The starting design is a 76-residue helical minibinder that lays its second and third helices against a tetratricopeptide repeat protein from Serratia.

Target sequence: MNLAGHCQAEHGSSPVAECIRQFETAARQGNAQAQLMLARWYQTQPAGEKTALSWLQKAAAQGEPAALALMARRHETGNGVEPSPAIARREYRQSAALGNPQAQRWLAEHSEGTEKLMWYQKAAQVGDVAAQRWLS

Starting sequence: MDDRDRDRIRRLFDRYAREIARLLKKRGLSPDIARYLVRLFLRDMELNLERDPDFDVEDYVRDIVNAIRSVFGPRR

Backbone model:
């Protein structure tokens, strides 16, 4: 049972459903943060995986850094999309360039030489614990 | 996800709770939605922590709060 259904049973009307509808309105109008939030929410819902992917793709297409990193993970693992290491690396590079620490750490782990050091330094600067350990 | 992680997530949302409640109230929505959203996303956080012990819970909570600010805040 989804959380919205549980809320209705306990409280009558569903204020979460109304809140989600307002996020959907903003997302349809192009709000990338609303699109990312809906992607995360629909991923928790029964039969919501395709809807989650659709919103995630829209947020990533607008350059939302966390959405780019999540799409990169999907292309890396083949979750809901055809696996593609090349697309995953490109998406991780875009996300990392915009400051996403998970993408920066991923590039550090999958690069060599001076590029590896550079990405670990960037991830550590924004608080990534694994990057801080690697540099210490 | 253990009870320490659940308590940390609740404390993170509690840090923003007054702001979120105020923003929701200005739009005619129940201020209790903030706590309900915490419960809604707990399952997703549990899965992420099982797969990646270094998963950044603070970034996740910040993303949710920023979405609420973007949709319900004073900016258009």
């Amino acid at each position: 049972m989804n959380l919205a259904g549980h809320c209705q049973a306990e409280h009558g009307s569903s204020p979460v459903a109304e809140c989600i509808r307002q996020f959907e309105t903003a997302a349809r109008q192009g709000n990338a943060q609303a699109q990312l939030m809906l992607a995360r929410w629909y991923q928790t819902q029964p039969a919501g995986e395709k809807t989650a992917l659709s919103w995630l793709q829209k947020a990533a297409a607008q350059g939302e850094p966390a959405a780019l990193a999540l799409m990169a993970r999907r292309h890396e693992t083949g979750n809901g999309v055809e696996p593609s290491p090349a697309i995953a690396r490109r998406e991780y590079r875009q996300s990392a360039a915009l400051g996403n620490p998970q993408a920066q750490r991923w590039l550090a782990e999958h690069s060599e030489g001076t590029e590896k050091l550079m990405w670990y330094q960037k991830a550590a600067q924004v608080g990534d614990v694994a990057a801080q350990r690697w540099l210490s | 996800m253990d009870d320490r992680d659940r308590d940390r997530i609740r404390r993170l949302f509690d840090r923003y709770a007054r702001e979120i409640a105020r923003l929701l109230k200005k739009r005619g929505l129940s201020p209790d939605i903030a706590r309900y959203l915490v419960r809604l996303f707990l399952r997703d956080m549990e899965l992420n922590l099982e797969r990646d012990p270094d998963f950044d819970v603070e970034d996740y909570v910040r993303d949710i709060v920023n979405a609420i600010r973007s949709v319900f805040g004073p900016r258009r």

All structures and binding effects described here are computed, and however reasonable they seem, none has been measured.

Binder Ile68, Val71 and Phe72 gather around target Phe23, while binder Leu40 and Phe41 cover a patch formed by target Met37, Arg40 and Trp41. On helix 3, Asp63 forms a salt bridge with target Arg40, and Ser70 hydrogen-bonds to target Asn31 and Gln33. Each variant is made from, and compared with, the best design so far, called the parent.

N66R leaves predicted binding unchanged. On helix 3, Asn66 only grazes target Gln33, whereas arginine rests against it and forms a salt bridge with target Glu64. Binder Phe41 loses contact with target Trp41, which may offset the new pairing. The parent is retained.

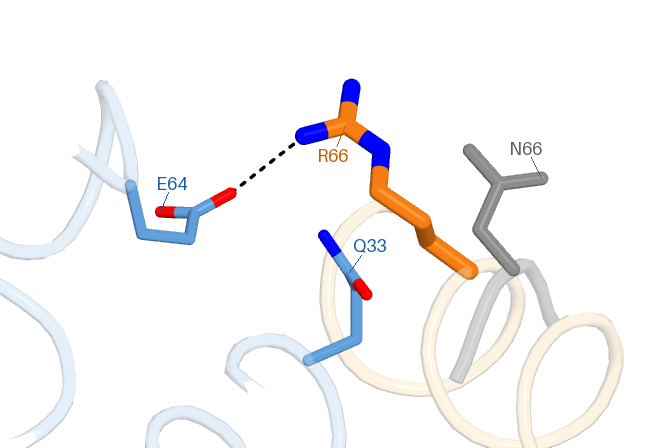
N66R beside target Gln33 and Glu64, with the old side chain in gray, the new one in orange and target residues in blue. The close-ups each come from a single predicted structure, whose polar contacts are dashed; the text counts only contacts that most of the models share.

Y36H/R39E/A67Y/S70L is predicted to bind far worse, and no reliable bound arrangement emerges. In the parent, Ala67 sits against target Gln33 and Met37, where tyrosine may be too bulky, and Ser70 makes hydrogen bonds that a leucine side chain cannot. Neither explanation can be separated from the accompanying helix 2 mutations.

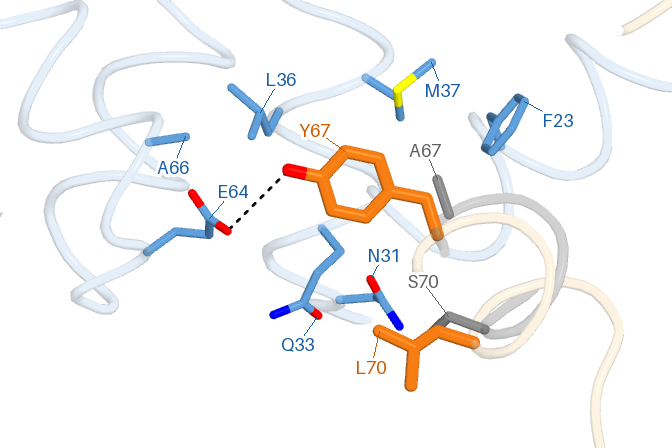
A67Y and S70L near target Asn31, Gln33 and Met37.

F72R gives a large predicted loss. Phe72, in the loop after helix 3, lies against target Cys19, Gln22 and Phe23; with arginine there, the binder cannot be placed with confidence. A charged group probably suits this largely nonpolar patch poorly.

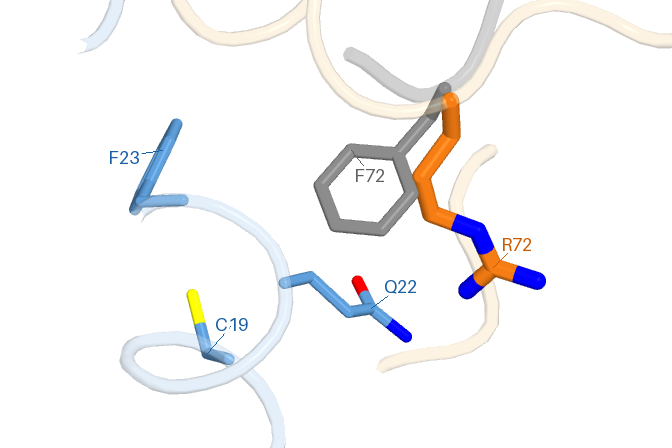
F72R with target Cys19, Gln22 and Phe23.

With Y36W, predicted binding is about the same. The larger ring on helix 2 keeps the contact with target Val16 and also reaches Cys7, but binder Ser70 lets go of target Gln33. The mutation is not carried forward.

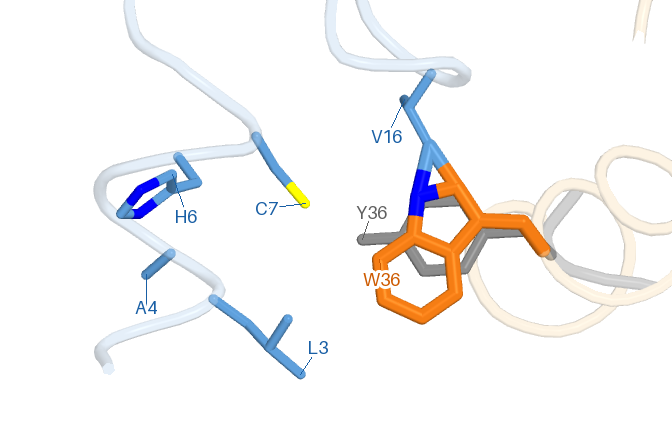
Y36W near target Cys7 and Val16.

F72K is predicted to impair binding severely. The aromatic ring that met target Cys19, Gln22 and Phe23 is removed, and the bound position again becomes uncertain. Like arginine, the flexible, charged lysine appears unable to stand in for a hydrophobic ring.

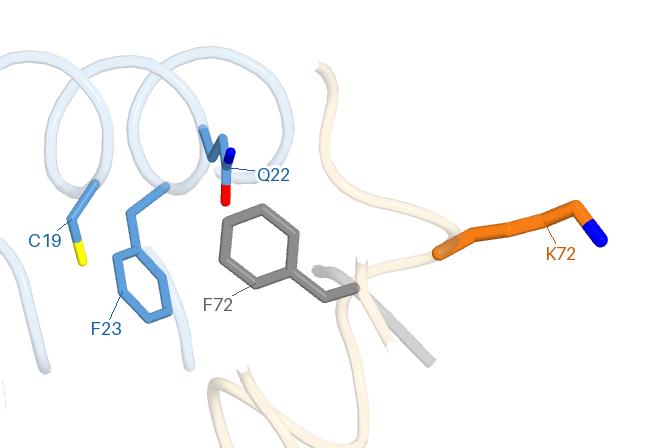
F72K with target Cys19, Gln22 and Phe23.

R43A makes no appreciable difference to predicted binding. Arg43 on helix 2 merely brushes target Thr44, and alanine has no consistent partner. Contacts from binder Leu29 to target Glu18 and from binder Phe41 to target Trp41 lapse without evident cost. The starting design remains the parent.

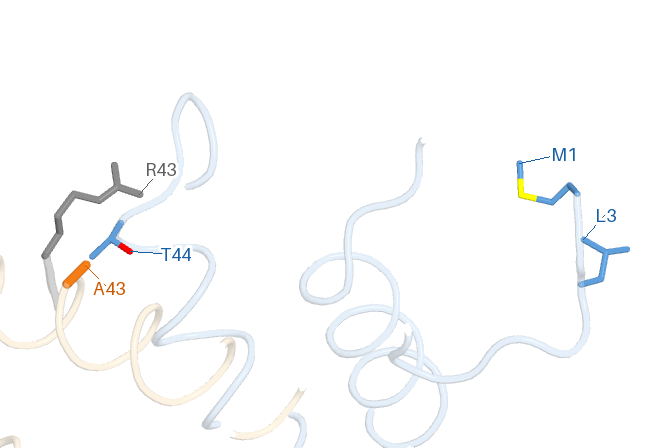
R43A with target Met1, Leu3 and Thr44.

L37Y is predicted to bind far better and becomes the parent. Leu37 on helix 2 makes no lasting contact, but tyrosine reaches target His6, Cys19 and Phe23 and hydrogen-bonds to His6. The binder resettles, with its Ile33 moving from target Pro15 and Cys19 to His6. The longer aromatic side chain plausibly fills space that leucine leaves open, while offering a polar tip.

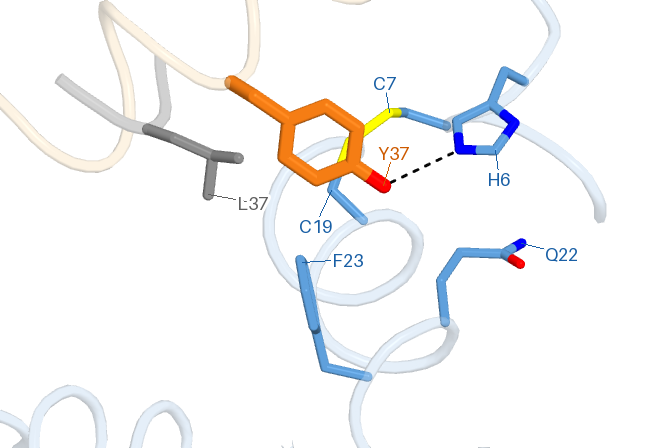
L37Y among target His6, Cys19 and Phe23.

N48H brings a predicted gain and is kept. Further along helix 2, Asn48 scarcely reaches target Thr44. Histidine lies against target Arg40, Gln43 and Thr44 and hydrogen-bonds to the Arg40 backbone, suggesting that a polar ring suits this polar edge. Binder Tyr37 also picks up target Cys7.

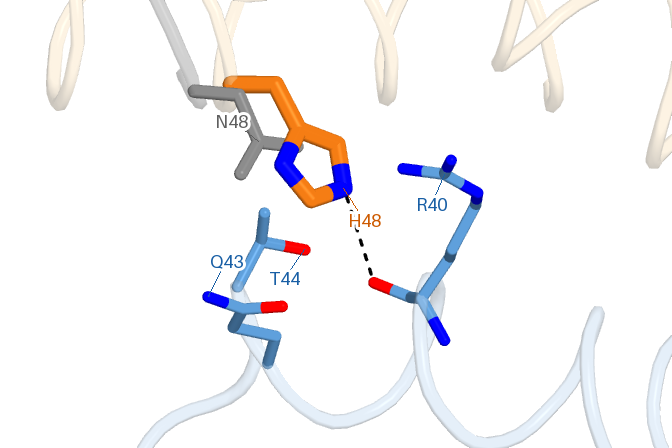
N48H beside target Arg40, Gln43 and Thr44.

For Y37V/L47T/D59L/A67S, predicted binding is greatly reduced. Valine loses everything Tyr37 does at target His6, Cys7, Cys19 and Phe23, and binder Thr47 fails to hold target Thr44. Leu59 forfeits a hydrogen bond to target Gln102, although Ser67 gains one to the target Gln33 backbone, and the binder shifts. Removing the tyrosine is a likely contributor, given the effect of L37Y alone.

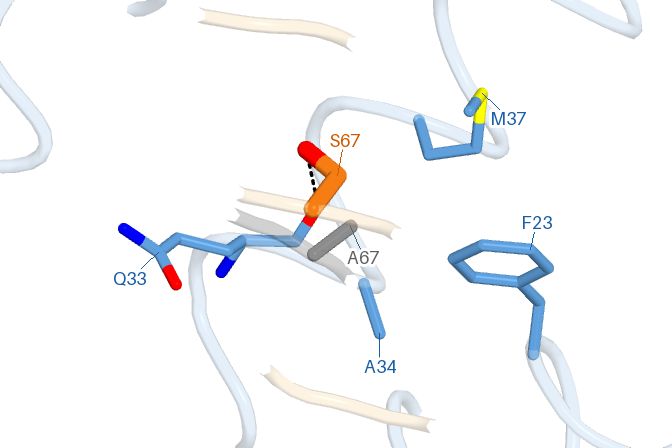
A67S near target Phe23, Gln33, Ala34 and Met37.

L29K/D59S/Y60H/R62Q is predicted to bind much worse. Lys29 and His60 add hydrogen bonds to target Gln22 and Arg40, respectively, but Ser59 lacks the one Asp59 makes to target Gln102, and Gln62 has no stable partner. Binder Tyr37 also parts from target His6 and Cys7. The new polar contacts apparently do not compensate, and the parent stands.

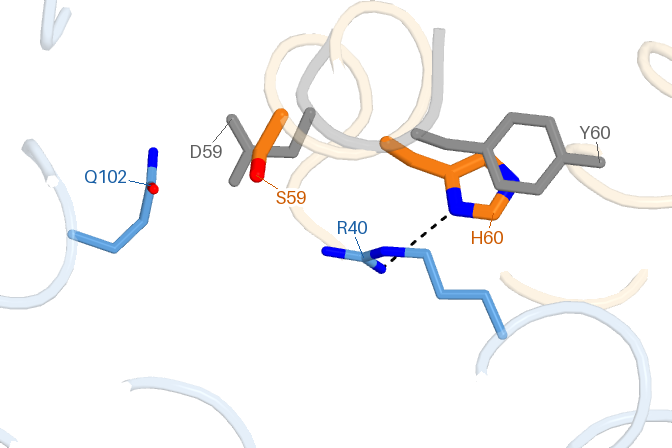
D59S and Y60H with target Arg40 and Gln102.

D32E/R39D/D44I/G73P is predicted to improve binding, and all four mutations are carried forward. Only position 44, on helix 2, engages the target steadily. Aspartate there touches target Trp41 and hydrogen-bonds to Thr44; isoleucine instead lies against target Trp41 and Arg40, whose ring and aliphatic stem may prefer a nonpolar neighbor. Binder Leu40 and Tyr60 gain target Ile20 and Met37, respectively, while Tyr37 leaves target His6. No mutation can be credited individually.

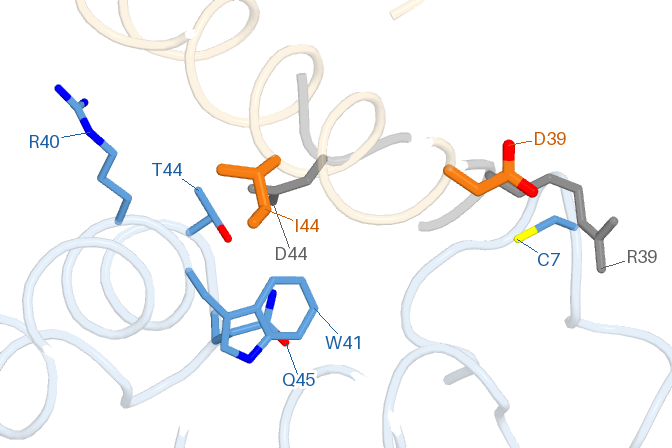
D44I and R39D with target Cys7, Arg40, Trp41 and Thr44.

With Y36H/L40M/V61R/I64V, predicted binding is improved, making this the parent. Where Tyr36 meets target Pro15, histidine adds Cys7 and Gln8 and hydrogen-bonds to the Cys7 backbone. Binder Met40 gives up leucine's contact with target Trp41 but spreads across Val16, Cys19, Ile20 and Phe23, as a flexible nonpolar chain can. On helix 3, Val64 settles against target Met37, and Arg61 stays out of the interface. Several of these changes may share in the gain.

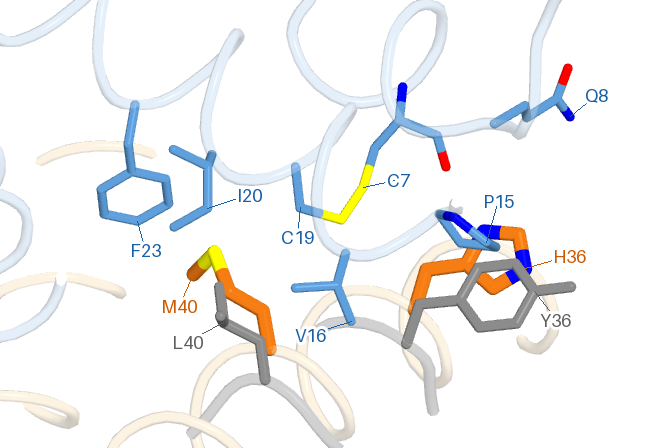
Y36H and L40M along target Cys7, Gln8, Pro15, Val16, Cys19, Ile20 and Phe23.

L29W/Y37F/F41L/D59Q produces a large predicted loss. Phe37 still meets target Cys19 and Phe23 but lacks the hydroxyl for the parent's hydrogen bond to the target Leu3 backbone. Leu41 surrenders most of the packing of Phe41 against target Phe23 and Met37, and neutral Gln59 cannot keep the salt bridge that Asp59 now forms with target Arg40. The binder moves, and new contacts from its Trp29 to target His6 and Cys7 do not rescue it.

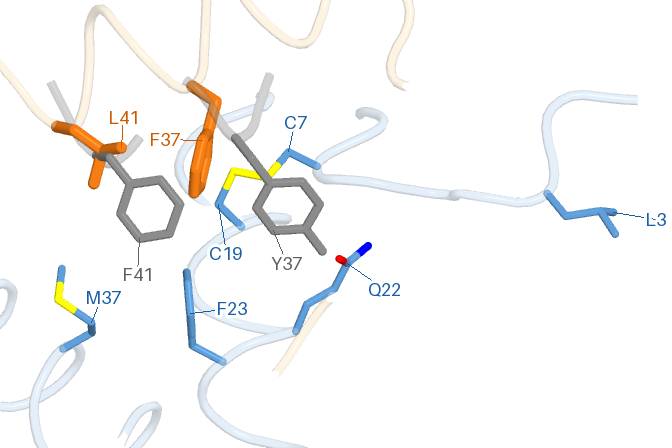
Y37F and F41L with target Leu3, Cys19, Phe23 and Met37.

Y37W/R43N/I44A/L47V is predicted to impair binding greatly. Trp37 retains contact with target Cys7, Cys19 and Phe23 but loses the hydrogen bond to Leu3. Ala44 seems too small to replace isoleucine against target Met37, Arg40 and Trp41, whereas Val47 still reaches target Thr44 and Asn43 stays clear. Binder His36 and Asp59 also lose their polar links to target Cys7 and Arg40, so the cause may be distributed.

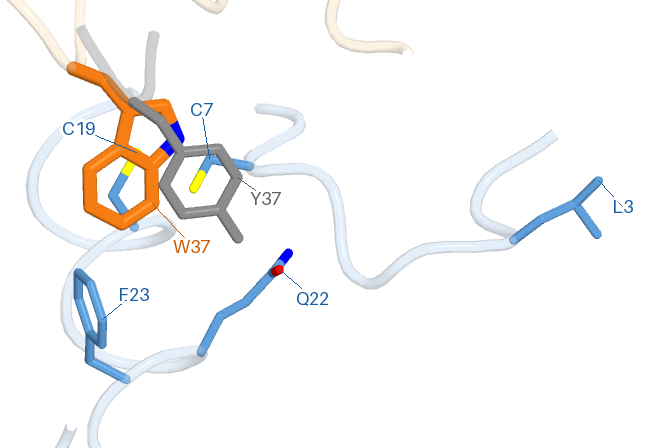
Y37W among target Leu3, Cys7, Cys19 and Phe23.

Predicted binding is essentially unchanged by D39A, which is not adopted. Aspartate and alanine at this helix 2 position both just skim target Val16, suggesting that the acidic group contributes little.

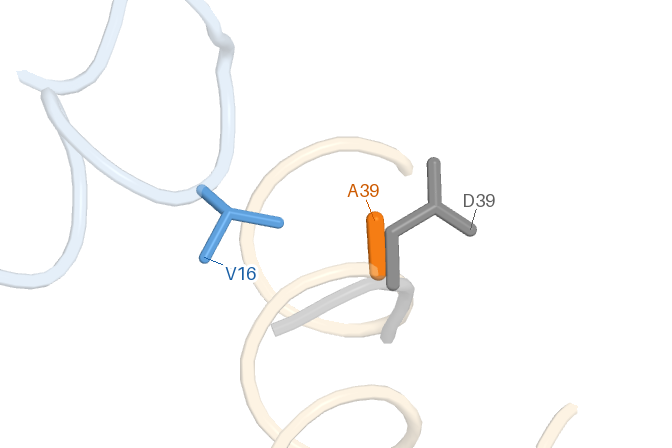
D39A beside target Val16.

D39E/D63K/V64F/F72S is predicted to bind far worse. Reversing the charge at binder position 63 exchanges a salt bridge with target Arg40 for one with target Glu64. Ser72 abandons target Phe23, although the bulkier Phe64 now reaches it, and Glu39 remains peripheral. The binder is displaced, with helix 2 losing contacts to target Cys7 and Cys19. The result fits a need for Phe72 without isolating it.

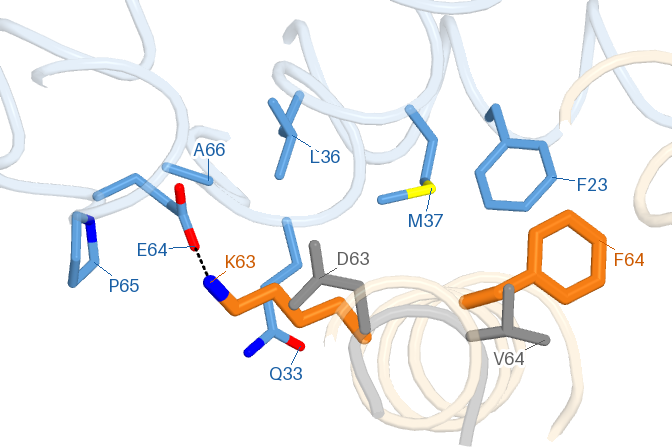
D63K and V64F near target Phe23, Leu36, Met37 and Glu64, with the parent superimposed on the variant's pose.

For L29I/R51W/R62K/F72Y, predicted binding is sharply reduced. Tyr72 only grazes target Gln22 and Phe23, perhaps because its hydroxyl is hard to accommodate. Trp51 touches target Gln43 but loses the hydrogen bond from Arg51 to the target Thr44 backbone, while Ile29 and Lys62 find no regular partners. As the binder repositions, its Asp59 separates from target Arg40 and its Val64 from target Met37.

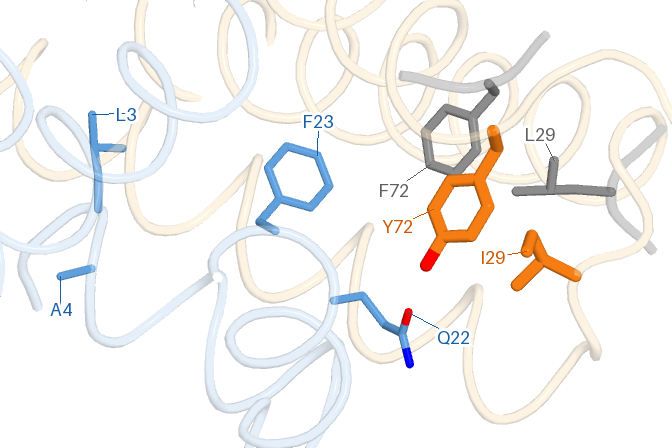
F72Y and L29I with target Leu3, Ala4, Gln22 and Phe23.

The best design overall is D32E/Y36H/L37Y/R39D/L40M/D44I/N48H/V61R/I64V/G73P. It is predicted to bind far better than the starting design, with a confidently modelled interface.

Final sequence: MDDRDRDRIRRLFDRYAREIARLLKKRGLSPEIARHYVDMFLRIMELHLERDPDFDVEDYRRDVVNAIRSVFPPRR

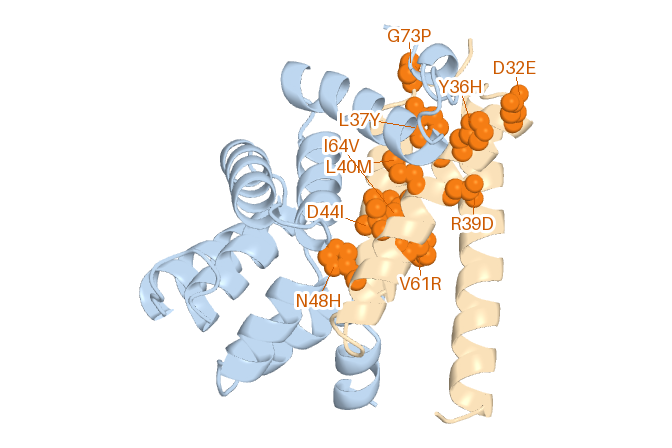
The final complex, with the target in pale blue, the binder in pale orange and side chains that differ from the start as orange spheres.

The predictions favor a binder that covers the nonpolar surface around target Cys19, Phe23, Met37 and Trp41. The clearest evidence, from single mutations, supports tyrosine at binder position 37, a hydrophobic ring such as phenylalanine at 72, and histidine at 48, where packing combines with a backbone hydrogen bond. Combined mutations give less direct support for flexible, nonpolar Met40, aromatic Phe41, branched Ile44 and compact Val64.

Around this core, the favored design hydrogen-bonds to the target backbone through His36 and Arg51, and to target Asn31 and Gln33 through Ser70. Its Asp59 and Asp63 pair with target Arg40, and its Asp56 with target Arg105. Binder positions 39, 43 and 66 appear tolerant of the single substitutions examined. The predictions argue most directly against a positive charge at binder position 72. More tentatively, they disfavor replacing Tyr37, shrinking the binder's side chains at 41 or 44, adding bulk at 67, or removing the acids that face target Arg40.